The target was an anti-sigma factor antagonist from Bacillota.

Target sequence: MSLEVSKKYQEEQNVWIIKPVGEVDIYTSEEFKTLLVQSIEEKKSDLIVDGENLDYIDSTGLGVLISALKKAKEYEKSISIINIKPSIKKLFELTSLNKVFTIKE

Starting nanobody binder, numbered sequentially along the chain: QVQLVESGGGLVQPGGSLRLSCAASGRTADTYIDNWVRQPPGKGLEWVSGILNSIGLKTYADSVEGRFTIIRDNDKKMVYLQMTSLKTEDTAVYYCARTEIGLLLPHYEGQGTQVTVSS

The predicted pose of the binder on its target:
């Protein structure tokens, strides 16, 4: 039920690295959405979500990622997801969102 | 509850074209992905194409990209698969499927429509 997010912009690749720590759920999703969307708008960039410390994400959190992807596509950019737990990877597979987001191991 | 009904399959020659239709009825969720999947004779299911309703993003399997187009008509509650440059390896039963992005992630499938590509 808590979420902290670090972010780092990589200028050479024009990409945000976003590293959520904790859980993305109904209680944390609106703040996470605002951060992702504003980051994309600021640099009109690709975005990488590094899930190394992402403990949990539910359907509300998937909705946040979809909202961020909509913004990225307005600038012809994309969102990649890396370092997620097998249980989270399975959630992307069950929803077919692994066909929408680039999932890397 | 959502019901999906496919139609438009048939026999077509290699190089030909065919359009599959998927009629959706029942409730409409806010966010969902509609997919076409196919089952070639004696083989497992193979994903073909998808469309995310909220942003209209279309995705394709490598084997069909450039030849197939997924189309959504929200007013008619229809999803189409426009197939061109058909090959014998496209022979399969084609299914439309919907996964809703929400609590419990409901999944729905139609009954399938046969596409046969042969000379």
């Amino acid at each position: 039920m808590s979420l902290e997010v670090s972010k780092k912009y990589q200028e050479e690749q024009n990409v945000w690295i976003i590293k959520p720590v904790g859980e993305v759920d109904i209680y944390t999703s609106e703040e996470f959405k605002t951060l992702l969307v504003q980051s994309i708008e600021e640099k009109k960039s690709d975005l990488i979500v590094d899930g190394e410390n992402l403990d949990y994400i539910d359907s509300t959190g998937l909705g946040v990622l979809i909202s961020a992807l909509k913004k990225a596509k307005e600038y012809e950019k994309s969102i990649s997801i890396i370092n997620i737990k097998p249980s989270i990877k399975k959630l992307f597979e069950l929803t077919s969102l692994n066909k929408v987001f680039t999932i890397k191991e | 509850q959502v019901q999906l009904v496919e139609s438009g399959g048939g026999l077509v020659q290699p190089g030909g074209s065919l359009r599959l239709s998927c009629a959706a009825s029942g409730r409409t969720a806010d966010t969902y992905i509609d997919n076409w999947v196919r089952q070639p004779p004696g083989k497992g299911l193979e994903w073909v194409s998808g469309i995310l309703n909220s942003i209209g993003l279309k995705t394709y399997a490598d084997s069909v990209e450039g030849r197939f187009t997924i189309i959504r008509d929200n007013d008619k509650k229809m999803v189409y698969l426009q197939m061109t440059s058909l090959k014998t390896e496209d022979t399969a039963v084609y299914y439309c499927a919907r996964t809703e992005i929400g609590l419990l992630l409901p999944h729905y499938e139609g009954q399938g429509t046969q596409v046969t590509v042969s000379s």

All structures and binding effects described here came from computation, not measurement.

## Mutant 1: N35H and L52V

In the starting design, the first reference, binder Asn35 grazed target Ser96 and binder Leu52 rested against target Ile66. The N35H/L52V mutant underperformed the reference in predicted binding. No reliable bound arrangement emerged, so contacts could not explain the decline.

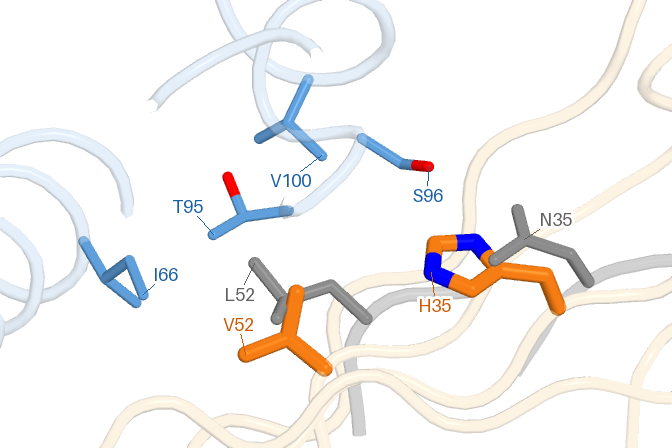
N35H and L52V near target Ile66 and Ser96, with old side chains in gray, new ones in orange and target residues in blue. Only one of the repeated predictions is pictured each time, with dashes for its possible hydrogen bonds; the discussion ignores those that don't recur across predictions.

## Mutant 2: I33Y and L52M

I33Y and L52M replaced two hydrophobic binder residues: Ile33, which lay against target Ser96 and Leu97, and Leu52, beside target Ile66. This mutant was expected to bind far more weakly than the reference. Its placement was uncertain, though tyrosine may have been too bulky for position 33.

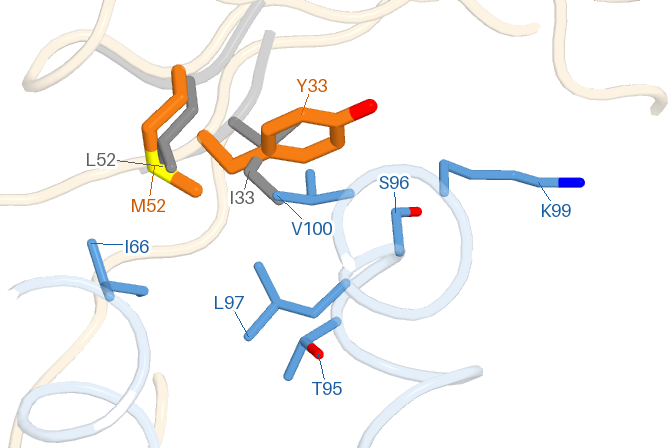
I33Y and L52M beside target Ile66, Ser96 and Leu97.

## Mutant 3: I33K and I55S

Binder Ile33 met target Ser96 and Leu97, while binder Ile55 leaned on target Leu69 and Lys70. Together, I33K and I55S greatly weakened predicted binding relative to the reference. The mutant found no convincing fit, perhaps because both replacements traded hydrophobic packing surface for polar groups.

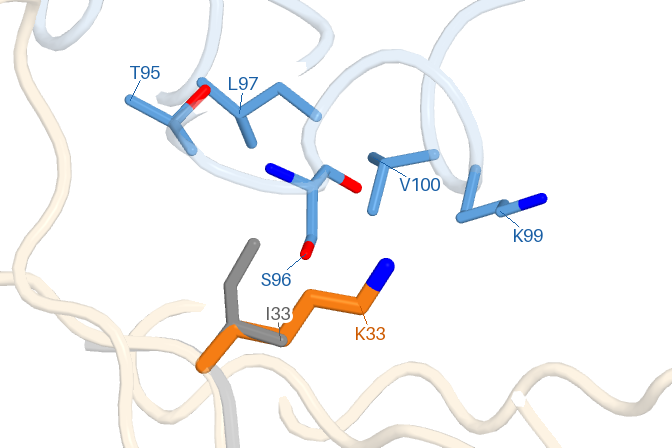
I33K overlaid on the earlier design's pose, near target Ser96 and Leu97.

## Mutant 4: L57H and T59Q

L57H and T59Q altered two light contacts, binder Leu57 with target Leu69 and Val100, and binder Thr59 with target Lys99. In silico, affinity declined sharply relative to the reference. Without a dependable model of the complex, the cause remained open.

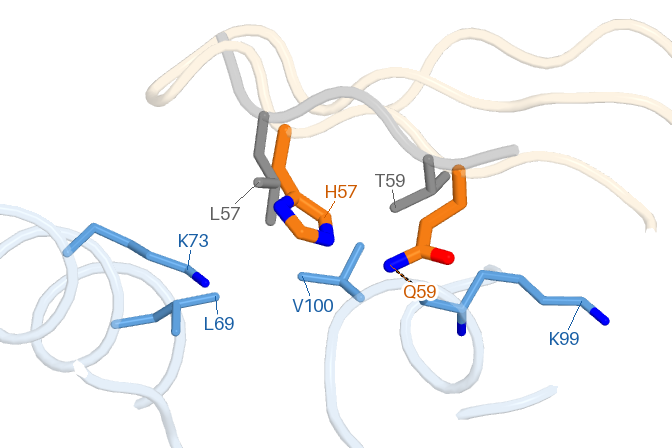
L57H and T59Q with target Leu69, Lys73, Lys99 and Val100.

## Mutant 5: G102I

G102I added a branched side chain at binder Gly102, which only brushed target Ser59. The replacement was predicted to weaken binding compared with the reference. No clear binding geometry resulted, but glycine permits backbone shapes that isoleucine resists, and this loop may have needed one.

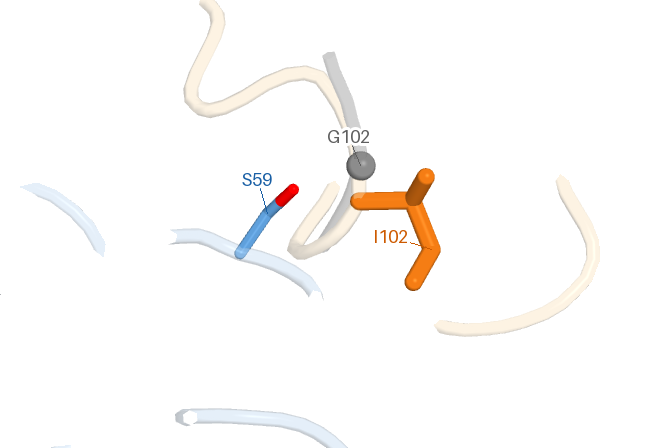
G102I next to target Ser59.

## Mutant 6: I33V and P106R

I33V shortened the binder side chain lying against target Ser96 and Leu97, and P106R replaced a proline with no lasting target contact. For this pair, computed binding was higher, and the mutant became the reference.

Val33 touched the target only lightly, and Arg106 made no persistent contact. Elsewhere, binder Leu57 and Thr59 settled against target Val100 and Lys99, respectively, and the binder's Leu103 backbone hydrogen-bonded to target Ser59, although binder Ile101 lost its packing with target Thr95. The gain may have come from a subtle reseating of the binder, attributable to neither replacement alone.

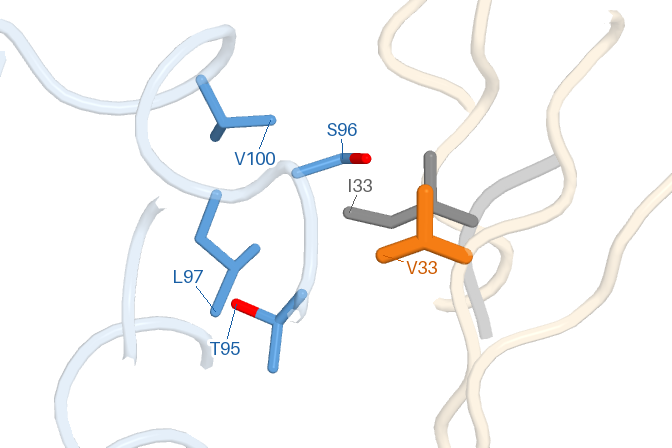
I33V near target Thr95, Ser96 and Leu97.

## Mutant 7: N35D and L105D

Binder Asn35 now hydrogen-bonded to target Ser96, and binder Leu105 sat against target Ser59 and Thr95. The N35D/L105D mutant's modelled binding fell far short of the reference. It could not be placed reliably; burying two negative charges was plausibly too costly.

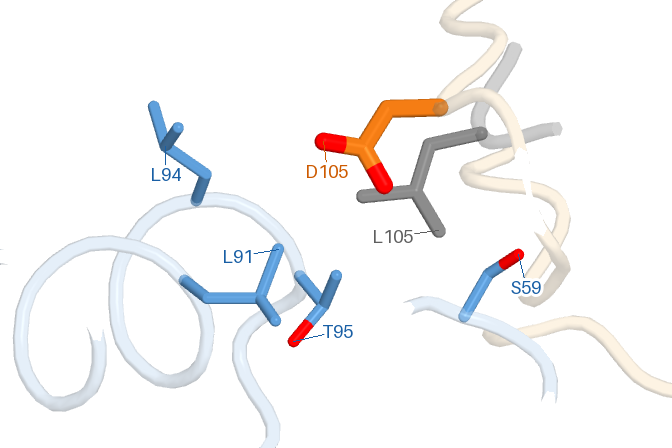
L105D superimposed on the earlier design's pose, with target Ser59, Leu91 and Thr95.

## Mutant 8: L104I

L104I shifted the branch point of binder Leu104, which skimmed target Ser59. The mutant was expected to bind about as tightly as the reference, which was kept. Isoleucine made the same glancing contact, suggesting that neither side chain contributed much.

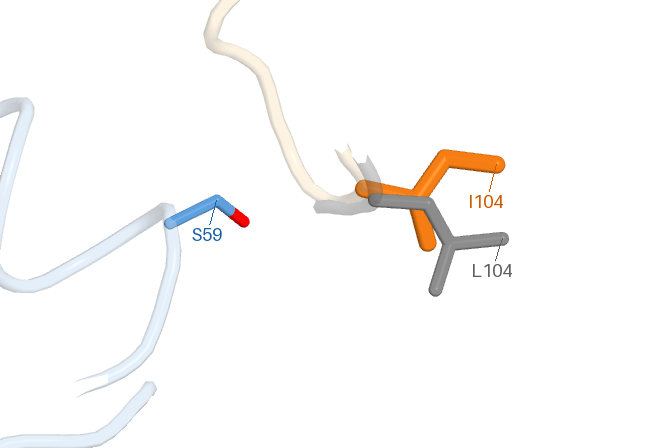
L104I beside target Ser59.

## Mutant 9: T99Y and L103N

Binder Thr99 pressed against target Thr95, and binder Leu103 bonded through its backbone to target Ser59. Combining T99Y and L103N left predicted binding much weaker than the reference's. Yet Asn103 kept the backbone bond, and Tyr99 reached target Leu94 as well as Thr95. The contacts did not account for the loss.

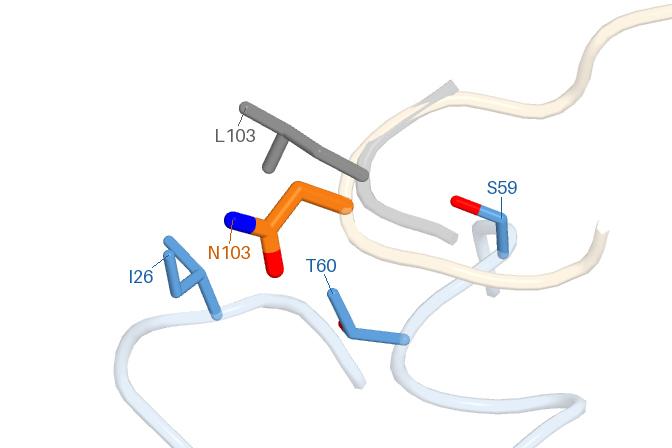
L103N with target Ile26, Ser59 and Thr60.

## Mutant 10: L105Y

L105Y put an aromatic ring where binder Leu105 met target Ser59 and Thr95. Computed affinity dropped below that of the reference.

Tyr105 kept both contacts, reached target Leu91 and hydrogen-bonded to the backbone of target Ser59, while binder Val33 and Ile101 gained packing. However, the backbone bond from binder Leu103 to target Ser59 disappeared. Accommodating the ring may have disturbed the loop more than the added contacts could repay.

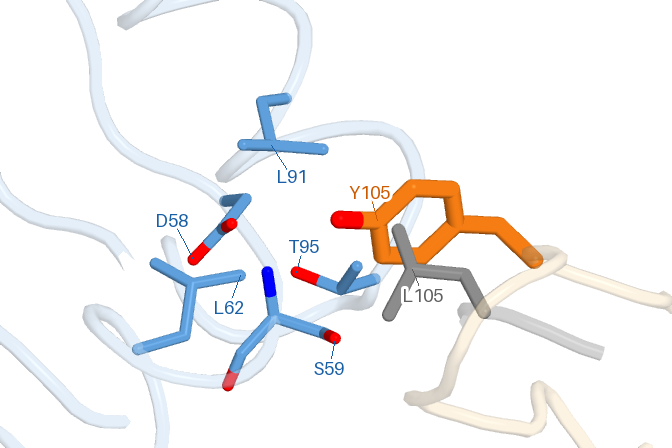
L105Y among target Ser59, Leu91 and Thr95.

## Mutant 11: T59I and I101L

Binder Thr59 lay along target Lys99, and binder Ile101 nestled against target Ser59, Ile66 and Leu97. For T59I with I101L, predicted binding was far lower than for the reference. No trustworthy complex emerged to show which replacement mattered.

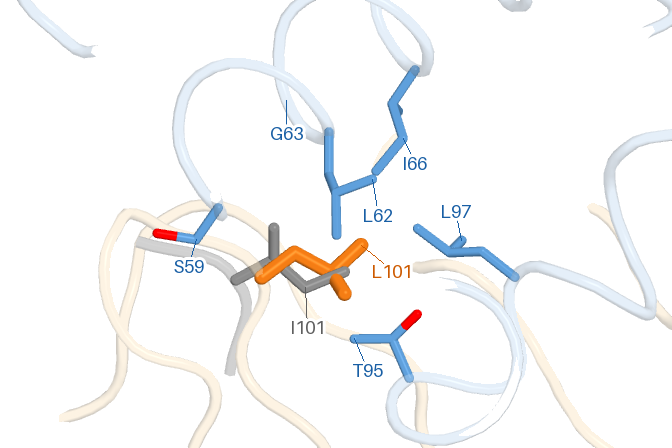
I101L laid onto the earlier design's pose, near target Ser59, Ile66 and Leu97.

## Mutant 12: L103G and L105V

L103G and L105V trimmed two binder leucines: Leu103, backbone-bonded to target Ser59, and Leu105, which contacted target Ser59 and Thr95. The pair substantially weakened modelled binding against the reference. Gly103 lost the bond and Val105 retained only target Thr95. Despite extra packing by binder Val33 and Ile101, the loop's hold around target Ser59 had probably loosened.

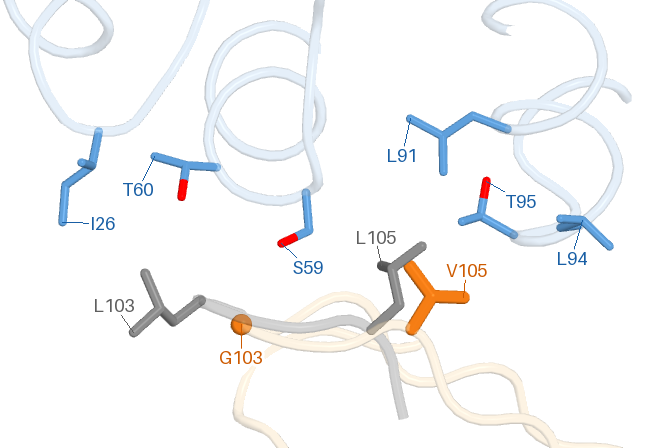
L103G and L105V near target Ser59, Leu91 and Thr95.

## Mutant 13: L57E

L57E introduced a negative charge at binder Leu57, which rested on target Val100. This mutant outperformed the reference in predicted binding and took its place. Glu57 exchanged that hydrophobic contact for a salt bridge with target Lys73. As this was the only replacement, charge pairing was the likeliest explanation.

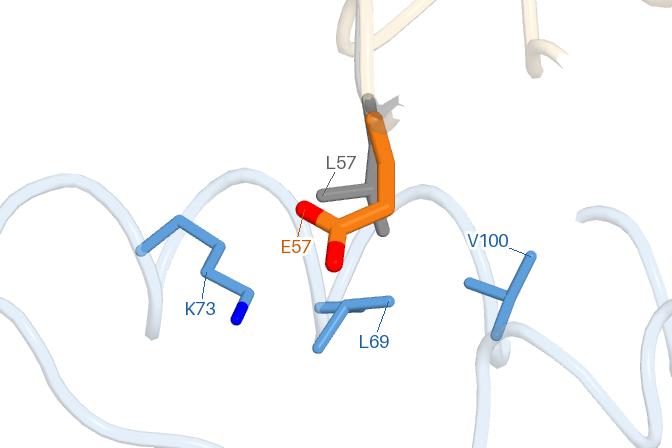
L57E with target Leu69, Lys73 and Val100.

## Mutant 14: V33H and L104T

Binder Val33 made faint contact with target Thr95, Ser96 and Leu97, as did binder Leu104 with target Ser59. The V33H/L104T mutant was expected to bind more tightly than the reference, and both replacements were carried forward.

His33 hydrogen-bonded to the backbone of target Thr95 and lay against target Ser96, while the Thr104 backbone bonded to target Ser59. Binder Thr31, Leu52 and Ile101 gained packing with target Ile66, Leu97 and Leu62, respectively, though binder Asn35 lost its bond to target Ser96. The new polar anchors may have seated the hydrophobic surfaces more snugly, but their contributions could not be separated.

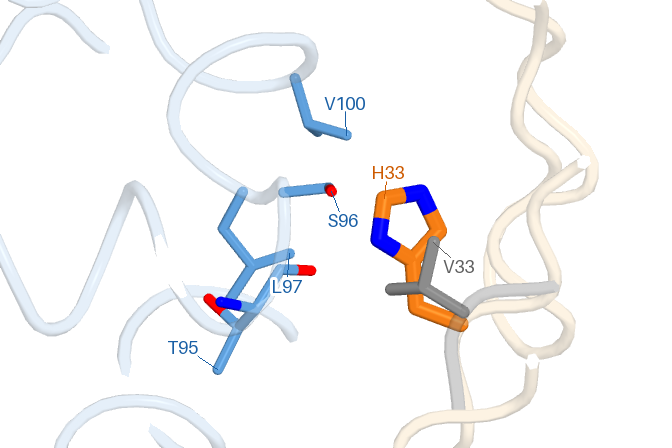
V33H beside target Thr95, Ser96 and Leu97.

## Mutant 15: I101L

I101L, this time alone, reshaped the binder side chain that spanned target Leu62, Ile66 and Leu97. In silico, affinity declined from the reference. Leu101 kept only target Leu62, binder Thr31 lost its packing with target Ile66, and binder Thr104 lost its bond to target Ser59. Leucine and isoleucine are the same size, so shape appeared to matter here.

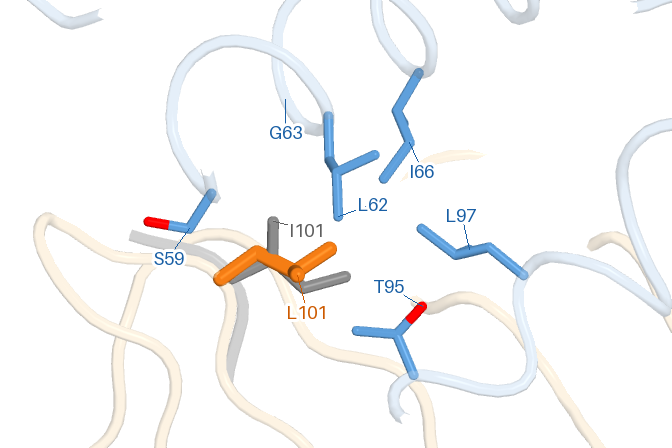
I101L among target Leu62, Ile66 and Leu97.

## Mutant 16: H33I and S54A

Binder His33 engaged the target's Thr95 backbone and Ser96, whereas binder Ser54 scarcely reached target Ile66 and Lys70. For H33I with S54A, computed binding was lower than for the reference.

Ile33 could not supply the hydrogen bond and only grazed the target, and binder Leu52 slipped off target Leu97. Ala54 kept the serine's faint contacts, making the lost histidine the likelier cause, though it was not tested alone.

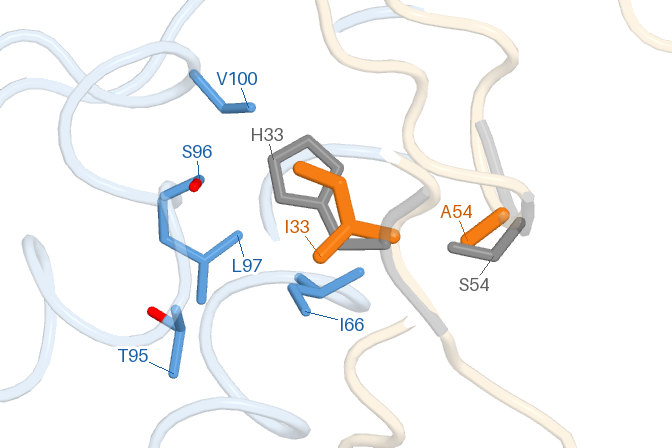
H33I and S54A with target Ile66, Thr95 and Ser96.

## Mutant 17: N35D and G102T

In the reference, binder Asn35 lightly touched target Thr95 and Ser96, and the binder's Gly102 backbone bonded to target Ser59. The N35D/G102T mutant trailed the reference by a wide margin in predicted binding.

Asp35 gained a hydrogen bond to target Ser96, and some new packing appeared elsewhere. But Thr102 lost the backbone bond, binder His33 lost its bond to target Thr95, and binder Thr31 and Ile101 no longer sat against target Ile66. As with G102I, a branched side chain may have distorted the loop, although the new charge could also have contributed.

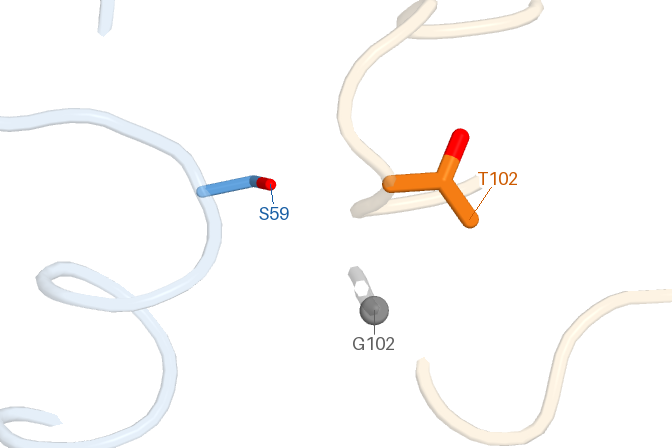
G102T next to target Ser59.

## The final design and the target's preferences

The best design was mutant 14, which carried I33H, L57E, L104T and P106R relative to the start. It was predicted to bind far better than the starting nanobody, with a confidently modelled interface.

Final sequence: QVQLVESGGGLVQPGGSLRLSCAASGRTADTYHDNWVRQPPGKGLEWVSGILNSIGEKTYADSVEGRFTIIRDNDKKMVYLQMTSLKTEDTAVYYCARTEIGLTLRHYEGQGTQVTVSS

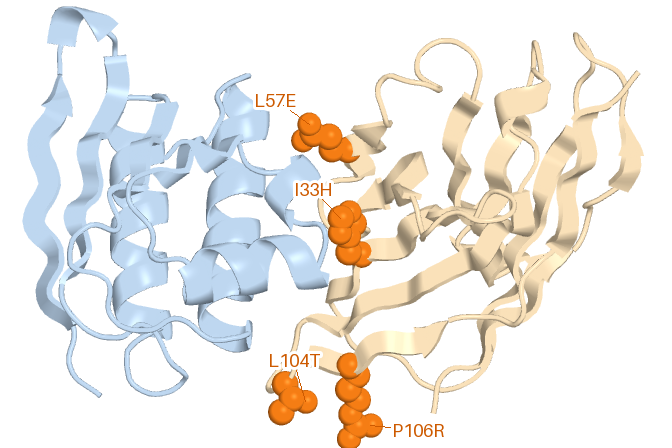
The whole final complex, with the target in pale blue, the binder in pale orange and side chains that differ from the start as orange spheres.

The predictions favored a hydrophobic center with well-placed polar anchors. Binder Leu52, Ile55 and Ile101 covered the target's helical surface at Leu62, Ile66, Leu69 and Leu97, with isoleucine preferred over leucine at 101. Binder Thr99 and Leu105 met target Thr95, and binder Trp47 and Thr59 lay against target Lys99. The favored anchors were a glutamate at binder position 57 for target Lys73, a histidine at 33 for the target's Thr95 backbone, and backbone bonds from binder Gly102, Leu103 and Thr104 to target Ser59.

The predictions disfavored a branched side chain at binder position 102 and tyrosine at 105. Paired replacements also argued, less directly, against aspartate at 35, tyrosine or lysine at 33, and a smaller or charged residue at 105. Extra contacts generally did not pay when they came at the expense of the binder's backbone bonds to target Ser59.